Student: Which surface of the target does the binder cover? The target is a rhodanese-like domain-containing protein from Desulfobacteraceae, and these are the sequences.

Target: MADWSPEARLTLESGENIAISLGEAREAFLSKEGVFLDARSSELYEGGHIRGARNLPWQAVDEHFDAVMADIPKDRLVIAYCDGEACALSKDLAIELLFRGYENVRVLINGWSIWQENQLPVAKGSQPEALQAN

Starting minibinder: MEEREEDEEEEILEFEFNFKLAIYRILKPRYRRLKRLQQRFRASGDESGEEAELIEMMLKILRKMMKALRREMLKELAEIRERKRERRRRRRR

Predicted starting complex, target first:
Amino acid sequence: MADWSPEARLTLESGENIAISLGEAREAFLSKEGVFLDARSSELYEGGHIRGARNLPWQAVDEHFDAVMADIPKDRLVIAYCDGEACALSKDLAIELLFRGYENVRVLINGWSIWQENQLPVAKGSQPEALQAN
Amino acid sequence: MEEREEDEEEEILEFEFNFKLAIYRILKPRYRRLKRLQQRFRASGDESGEEAELIEMMLKILRKMMKALRREMLKELAEIRERKRERRRRRRR
Repeated sequence: MADWSPEARLTLESGENIAISLGEAREAFLSKEGVFLDARSSELYEGGHIRGARNLPWQAVDEHFDAVMADIPKDRLVIAYCDGEACALSKDLAIELLFRGYENVRVLINGWSIWQENQLPVAKGSQPEALQAN
Repeated sequence: MEEREEDEEEEILEFEFNFKLAIYRILKPRYRRLKRLQQRFRASGDESGEEAELIEMMLKILRKMMKALRREMLKELAEIRERKRERRRRRRR
């Protein structure tokens, strides 16, 4: 997948680029080193999400943060995503994670869309690994 | 000696960051509630009245305040993390 090589950019006001490429995200997925966080609503998450991803909706982040993140160490690679290129929920969630002390936070730009376009592993339902036979 | 001064400066910077974070956390739910109120006004067809204009003005103010806080907090956090890395390098010598 050589055309995944160009690094997407998501530069914070600090000057830090927190974007992760699809190739890097796939490696983190396959190695199980990355925790994926779906910043979309629970309704969209239940209709389809990255396999193993946890739902932490940006609009309800304060209510759900502790329950979703309780077992994730602060130095763990965390990858936030939402829908397409115009979706800002993942950047907002990533900044919230940084403010809460998470040290290794990245954003997969266009995340749900590009994951599906590349036929990478997905799940449905309210659970991260709630796989259906499809 | 110099190490102690750096620790004190880092503590002050962390206090400033956490103070801004507390303010940001107060503003964020207020912004969200007001945004939901705006959506209800639009759904009822009253989006151009004086109340809708006041809500929009308040939302603009809140967005501006939160954006400024977020910008400063991100810079402070980056500095805090850099100071911690430098301190660890020096202490491991």

Tutor: Two binder helices cover a greasy patch formed by target Ile95, Leu98 and Phe99. Around it lie the target's acidic Asp62, Asp92 and Glu96, its basic Arg100, and a loop bearing Leu12 and Glu13. Every structure and binding effect here is computed, not measured in a laboratory.

Student: Each step mutates the best design so far, the incumbent. Does p.Tyr24Val + p.Arg25Tyr confer improved recognition of the target?

Tutor: No, predicted recognition worsens. In the first helix, Tyr24 grazes target Glu96 and Phe99, whereas valine makes no lasting contact. Tyr25 removes a like-charge pairing with target Arg100 but hardly engages it. Binder Leu21 also leaves Phe99, and binder Arg70 trades target Asp92 for Glu96 and slips off Ile95. The lost packing may outweigh any electrostatic relief.

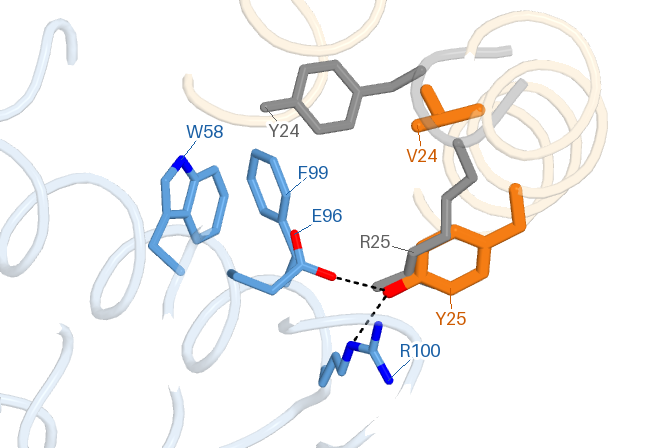
Mutations p.Tyr24Val + p.Arg25Tyr near target Trp58, Glu96, Phe99 and Arg100, with old side chains gray, new ones orange and target residues blue. Each close-up shows one of several predicted models, with close polar atoms joined by dashes; the text follows the consensus of the predictions, so the two can differ.

Student: In which direction does p.Leu74Ile + p.Leu77Val push binding?

Tutor: Upward, in the prediction, giving a new incumbent. In the second helix, Ile74 keeps leucine's hold on target Ile95 and Phe99 but gives up Leu12 and Glu13, while Val77 still rests on target Leu98. Binder Lys75 now meets Glu13 and binder Arg81 meets Leu98, though binder Lys28 loses its salt bridge to target Glu96. These compact, branched side chains may seat the helix better.

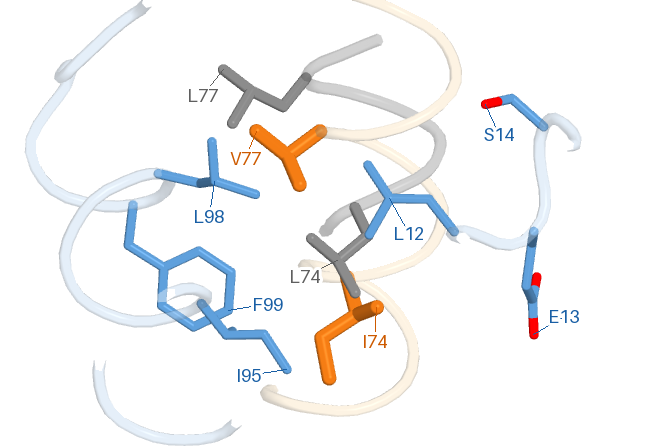
Mutations p.Leu74Ile + p.Leu77Val with target Leu12, Glu13, Ile95, Leu98 and Phe99.

Student: How's binding affected by p.Arg32His + p.Arg81Phe?

Tutor: Very negatively, by the calculation, which finds no reliable placement for the binder. In the incumbent, Arg32 pairs with target Asp62. Arg81 pairs with target Glu16, lies against Leu98 and hydrogen-bonds to the Glu103 backbone. Neither replacement offers arginine's reach or dependable positive charge, a plausible cause.

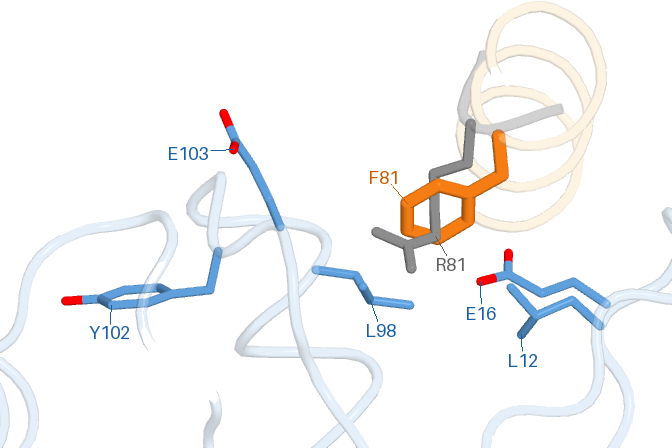
Mutation p.Arg81Phe, laid onto the earlier pose, near target Glu16, Leu98 and Glu103.

Student: Explain how p.Arg25Glu + p.Arg81Tyr changes binding.

Tutor: It severely erodes predicted binding, and the docking becomes uncertain. Arg25 only brushes target Arg100, so an acid there might seem attractive, but it also adds negative charge near a largely acidic surface. Tyr81 can donate a hydrogen bond but cannot replace the salt bridge to target Glu16.

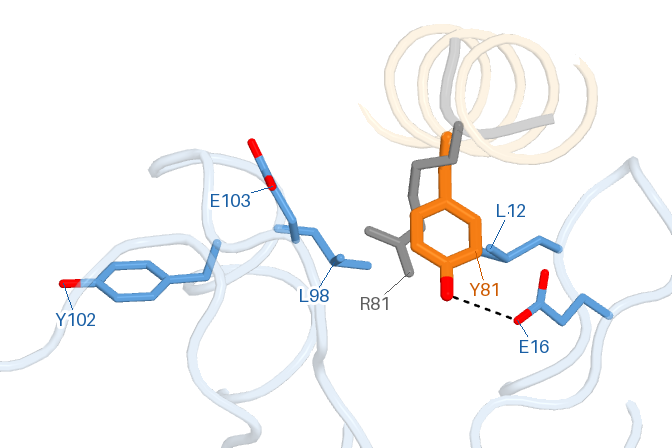
Mutation p.Arg81Tyr near target Glu16, Leu98 and Glu103.

Student: Does p.Arg70Tyr + p.Arg81Asn improve recognition?

Tutor: No, modelled recognition is far worse, with no trustworthy arrangement of the complex. Arg70 does double duty: its stem lies on target Ile95 and Phe99 while its tip pairs with Asp92. Tyrosine lacks that charge, and Asn81 is short and neutral. Arg81 looks important, though it never changes alone in these steps.

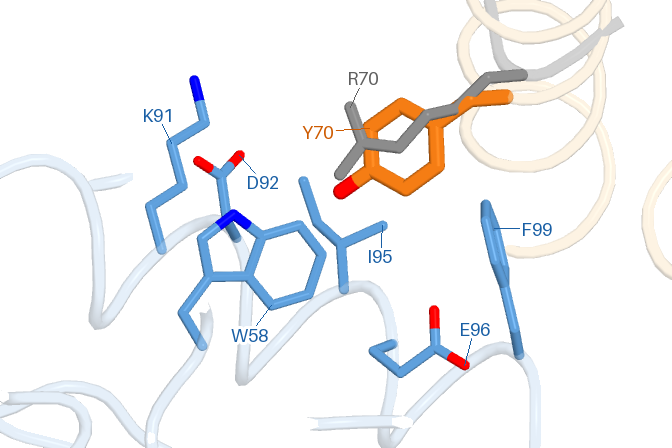
Mutation p.Arg70Tyr, laid onto the earlier pose, near target Asp92, Ile95 and Phe99.

Student: Which way does p.Met73Ile + p.Ile74Phe push binding?

Tutor: Steeply downward, the model says. Position 73 moves from target Phe99 to Ile95, and Phe74 leaves Phe99 to lie among target Ile18, Lys91, Ala94, Ile95 and Leu98. The binder shifts, and its Arg81 loses Glu16, Leu98 and Glu103 on the target. The ring may be too bulky for the original seat, so its new contacts come at a price.

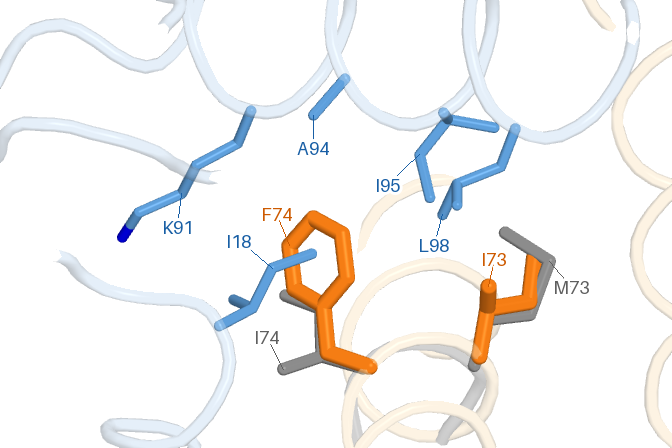
Mutations p.Met73Ile + p.Ile74Phe, with the old binder laid onto the new pose, near target Ile18, Lys91, Ala94, Ile95 and Leu98.

Student: How's binding affected by p.Phe17His + p.Ala78Met?

Tutor: Negatively, in the prediction. His17 keeps phenylalanine's contact with target Phe99 and adds a hydrogen bond to its backbone. Ala78 touches target Leu12, and methionine extends to Ser14, Glu16 and Leu98 too. Despite these gains, binder Arg70, Ile74 and Lys75 lose target Asp92, Ile95 and Glu13, respectively. Perhaps the longer side chain levers the helix away.

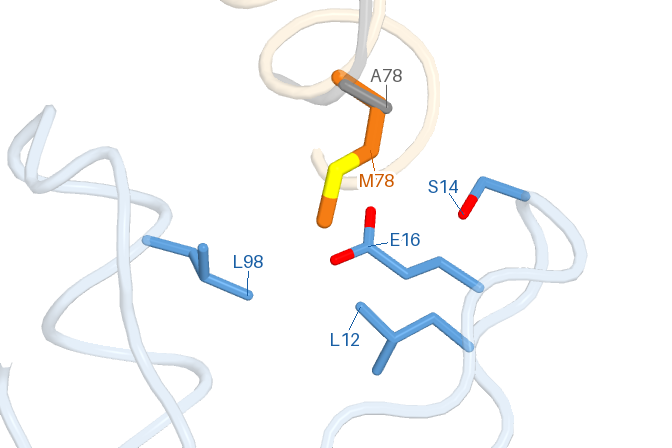
Mutation p.Ala78Met, with the old binder laid onto the new pose, near target Leu12, Ser14, Glu16 and Leu98.

Student: Briefly, how does p.Leu21Met + p.Glu82Leu change binding?

Tutor: It erodes computed binding. Leu21 skims target Phe99, while methionine skims Trp58, Ile95 and Glu96 in a shifted pose. Position 82 has no persistent partner either way. The flexible methionine seems to find no firm seat, but these contacts explain little.

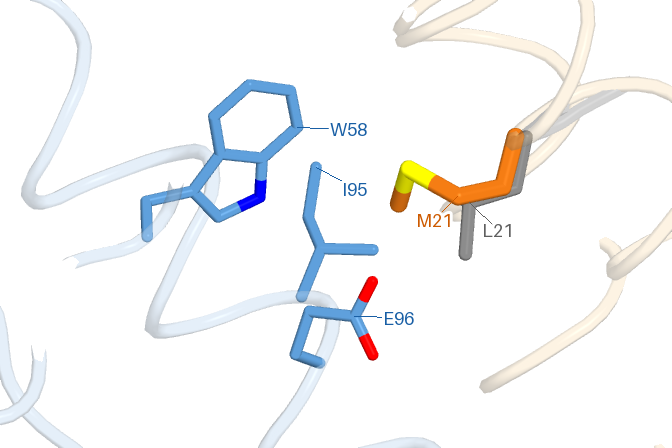
Mutation p.Leu21Met, with the old binder laid onto the new pose, near target Trp58, Ile95 and Glu96.

Student: Does p.Arg70Met + p.Glu82Met confer better recognition?

Tutor: No, predicted recognition drops sharply, and no convincing binding mode emerges. Methionine could imitate Arg70's stem on target Ile95 and Phe99, but not its salt bridge to Asp92. Since Glu82 has no regular target contact, the missing positive charge is the likelier cause.

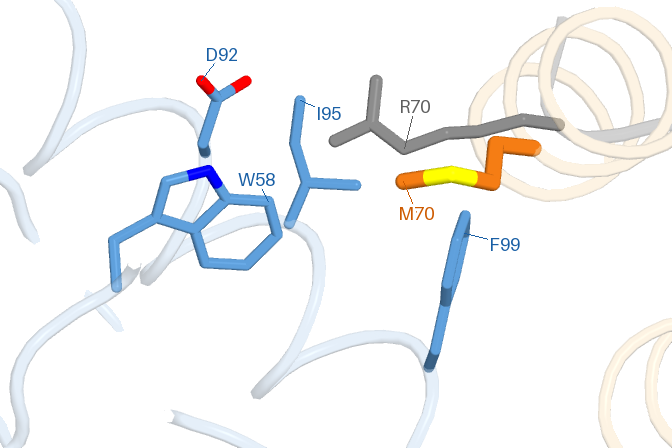
Mutation p.Arg70Met, laid onto the earlier pose, near target Asp92, Ile95 and Phe99.

Student: In which direction does p.Met73Val + p.Ile74Ala push binding?

Tutor: Far downward in the calculation, leaving the binder's position in doubt. Met73 covers target Phe99, and Ile74 covers both Ile95 and Phe99. Shrinking them together probably hollows out the hydrophobic centre of the interface.

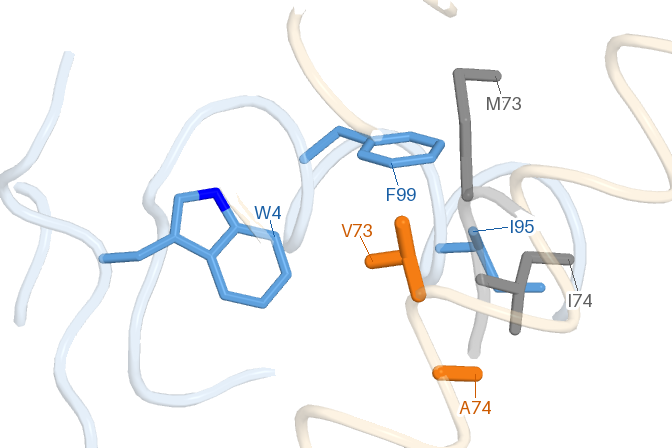
Mutations p.Met73Val + p.Ile74Ala with target Trp4, Ile95 and Phe99.

Student: How's binding affected by p.Arg32Tyr + p.Ala78Gly?

Tutor: Negatively, as modelled. Tyr32 forfeits the salt bridge to target Asp62 and finds nothing in its place. Gly78 gives up alanine's contact with target Leu12 and only grazes Ser14. Glycine also tends to loosen helices, which may add to the cost.

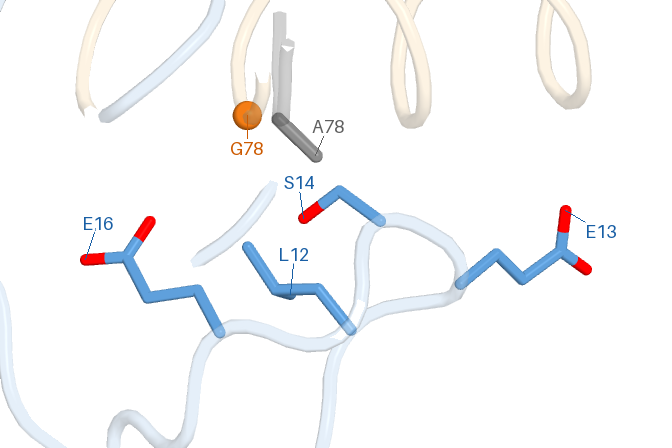
Mutation p.Ala78Gly beside target Leu12, Glu13, Ser14 and Glu16.

Student: How does p.Lys28Arg + p.Arg71Lys change binding?

Tutor: It boosts predicted binding, and this design becomes the incumbent. Lys28 pairs with target Asp62, whereas arginine's broad tip bridges Asp62 and Glu96, despite nearing the positive Arg100. Lys71 settles against target Glu13, where Arg71 has no stable contact. Binder Arg32 also gains hydrogen bonds to the backbone of target Trp58 and Gln59. The richer polar network plausibly accounts for the gain.

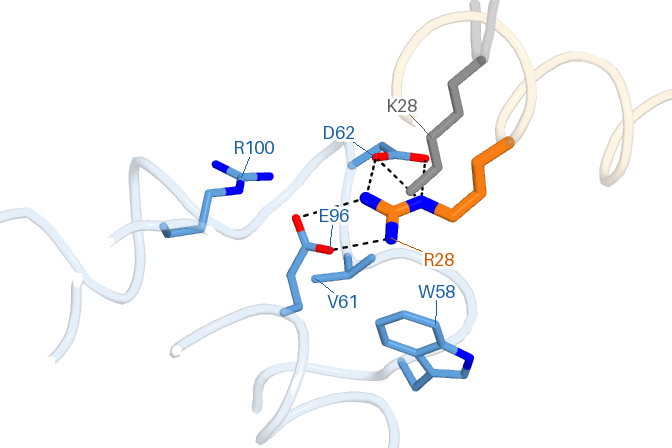
Mutation p.Lys28Arg among target Trp58, Asp62, Glu96 and Arg100.

Student: Does p.Phe17Gln + p.Lys75Asn improve recognition?

Tutor: No, computed recognition is much worse, and the complex has no dependable geometry. Gln17 removes the aromatic ring resting on target Phe99, and Asn75 shortens and neutralizes a side chain lying against target Glu13. Either could be responsible.

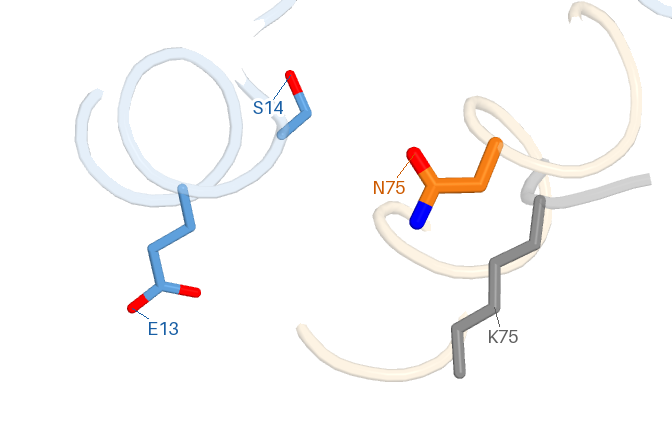
Mutation p.Lys75Asn beside target Glu13 and Ser14.

Student: Which way does p.Leu21Tyr + p.Lys75Pro push binding?

Tutor: Upward, by prediction, so this is the new incumbent. Leu21 contacts just target Phe99, but tyrosine lies against Glu96, Phe99 and Arg100 and hydrogen-bonds to both charged residues. A ring with a polar tip suits this boundary between greasy and charged surface. Pro75 keeps target Glu13 and adds Ser14, although proline usually strains a helix. Binder Arg25 gains a salt bridge to target Asp62, while binder Arg81 swaps packing on target Leu98 for Glu103.

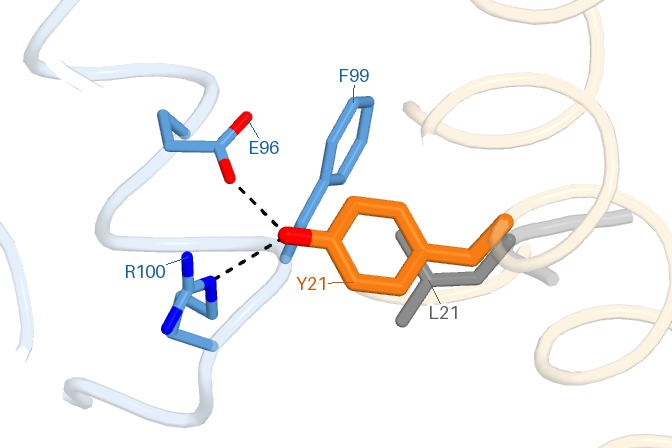
Mutation p.Leu21Tyr against target Glu96, Phe99 and Arg100.

Student: How's binding affected by p.Phe17Leu + p.Tyr21Phe?

Tutor: Negatively, according to the model. Leu17 still touches target Phe99, and Phe21 retains tyrosine's packing but cannot hydrogen-bond to target Glu96 or Arg100. Binder Arg25 also loses target Asp62. This suggests the hydroxyl matters, though the smaller residue at 17 may contribute.

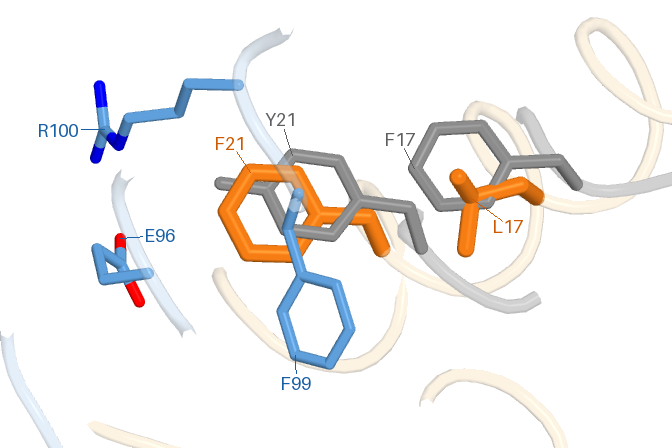
Mutations p.Phe17Leu + p.Tyr21Phe with target Glu96, Phe99 and Arg100.

Student: Explain briefly how p.Val77Leu + p.Arg88Leu changes binding.

Tutor: It greatly erodes predicted binding. Leu77 meets target Leu98 and Phe99 just as valine does, but Leu88 abandons arginine's salt bridge to target Glu103. Binder Arg25, Ile74 and Pro75 also lose target Asp62, Leu12 and Glu13, respectively. The missing charge and extra bulk at 77 may both count.

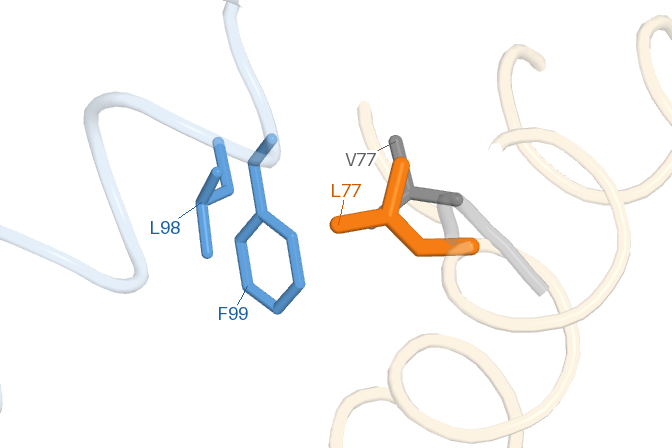
Mutation p.Val77Leu against target Leu98 and Phe99.

Student: Does p.Pro29Glu + p.Arg70Lys confer improved recognition?

Tutor: No; predicted recognition is essentially unaffected, and the incumbent stays. Pro29 only brushes target Asp62, and glutamate finds no partner. Lys70 reproduces arginine's salt bridge to target Asp92 and its packing on Ile95 and Phe99, so either long, positive side chain seems to serve.

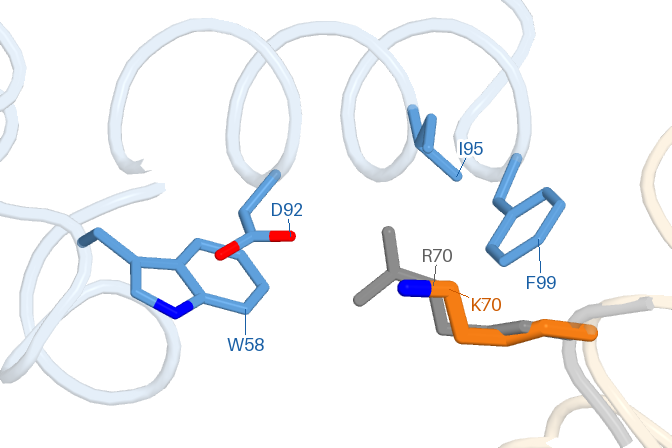
Mutation p.Arg70Lys near target Asp92, Ile95 and Phe99.

Student: Which design is best overall?

Tutor: The one carrying p.Leu21Tyr + p.Lys28Arg + p.Arg71Lys + p.Leu74Ile + p.Lys75Pro + p.Leu77Val. Its predicted binding is far better than the starting design's, and its interface is modelled with confidence.

Final minibinder: MEEREEDEEEEILEFEFNFKYAIYRILRPRYRRLKRLQQRFRASGDESGEEAELIEMMLKILRKMMKALRKEMIPEVAEIRERKRERRRRRRR

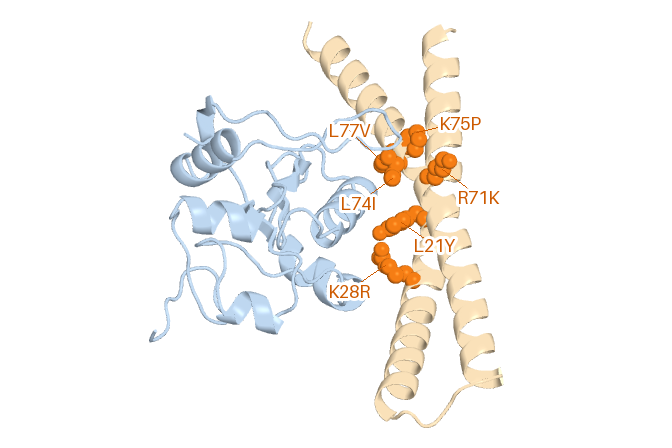
The final complex, with the target pale blue, the binder pale orange and side chains that differ from the start as orange spheres.

Student: So what does this target want from a binder?

Tutor: The predictions favor a snug hydrophobic centre ringed by positive charge, although paired mutations leave individual contributions uncertain. Binder Phe17, Met73, Ile74 and Val77 gather around target Phe99, with Ile74 also on Ile95 and Val77 on Leu98. Tyrosine at binder position 21 adds hydrogen bonds to target Glu96 and Arg100, while Pro75 and a small alanine at 78 suit the side facing the target's Leu12 to Ser14 loop.

At the rim, they favor binder arginines at 25, 28 and 32 for target Asp62, with Arg28 also reaching Glu96. Arginine or lysine at binder position 70 serves target Asp92, and binder Arg81 and Arg88 serve target Glu16 and Glu103. They disfavor removing those charges, enlarging or hollowing out the centre, and adding contacts that displace the existing ones.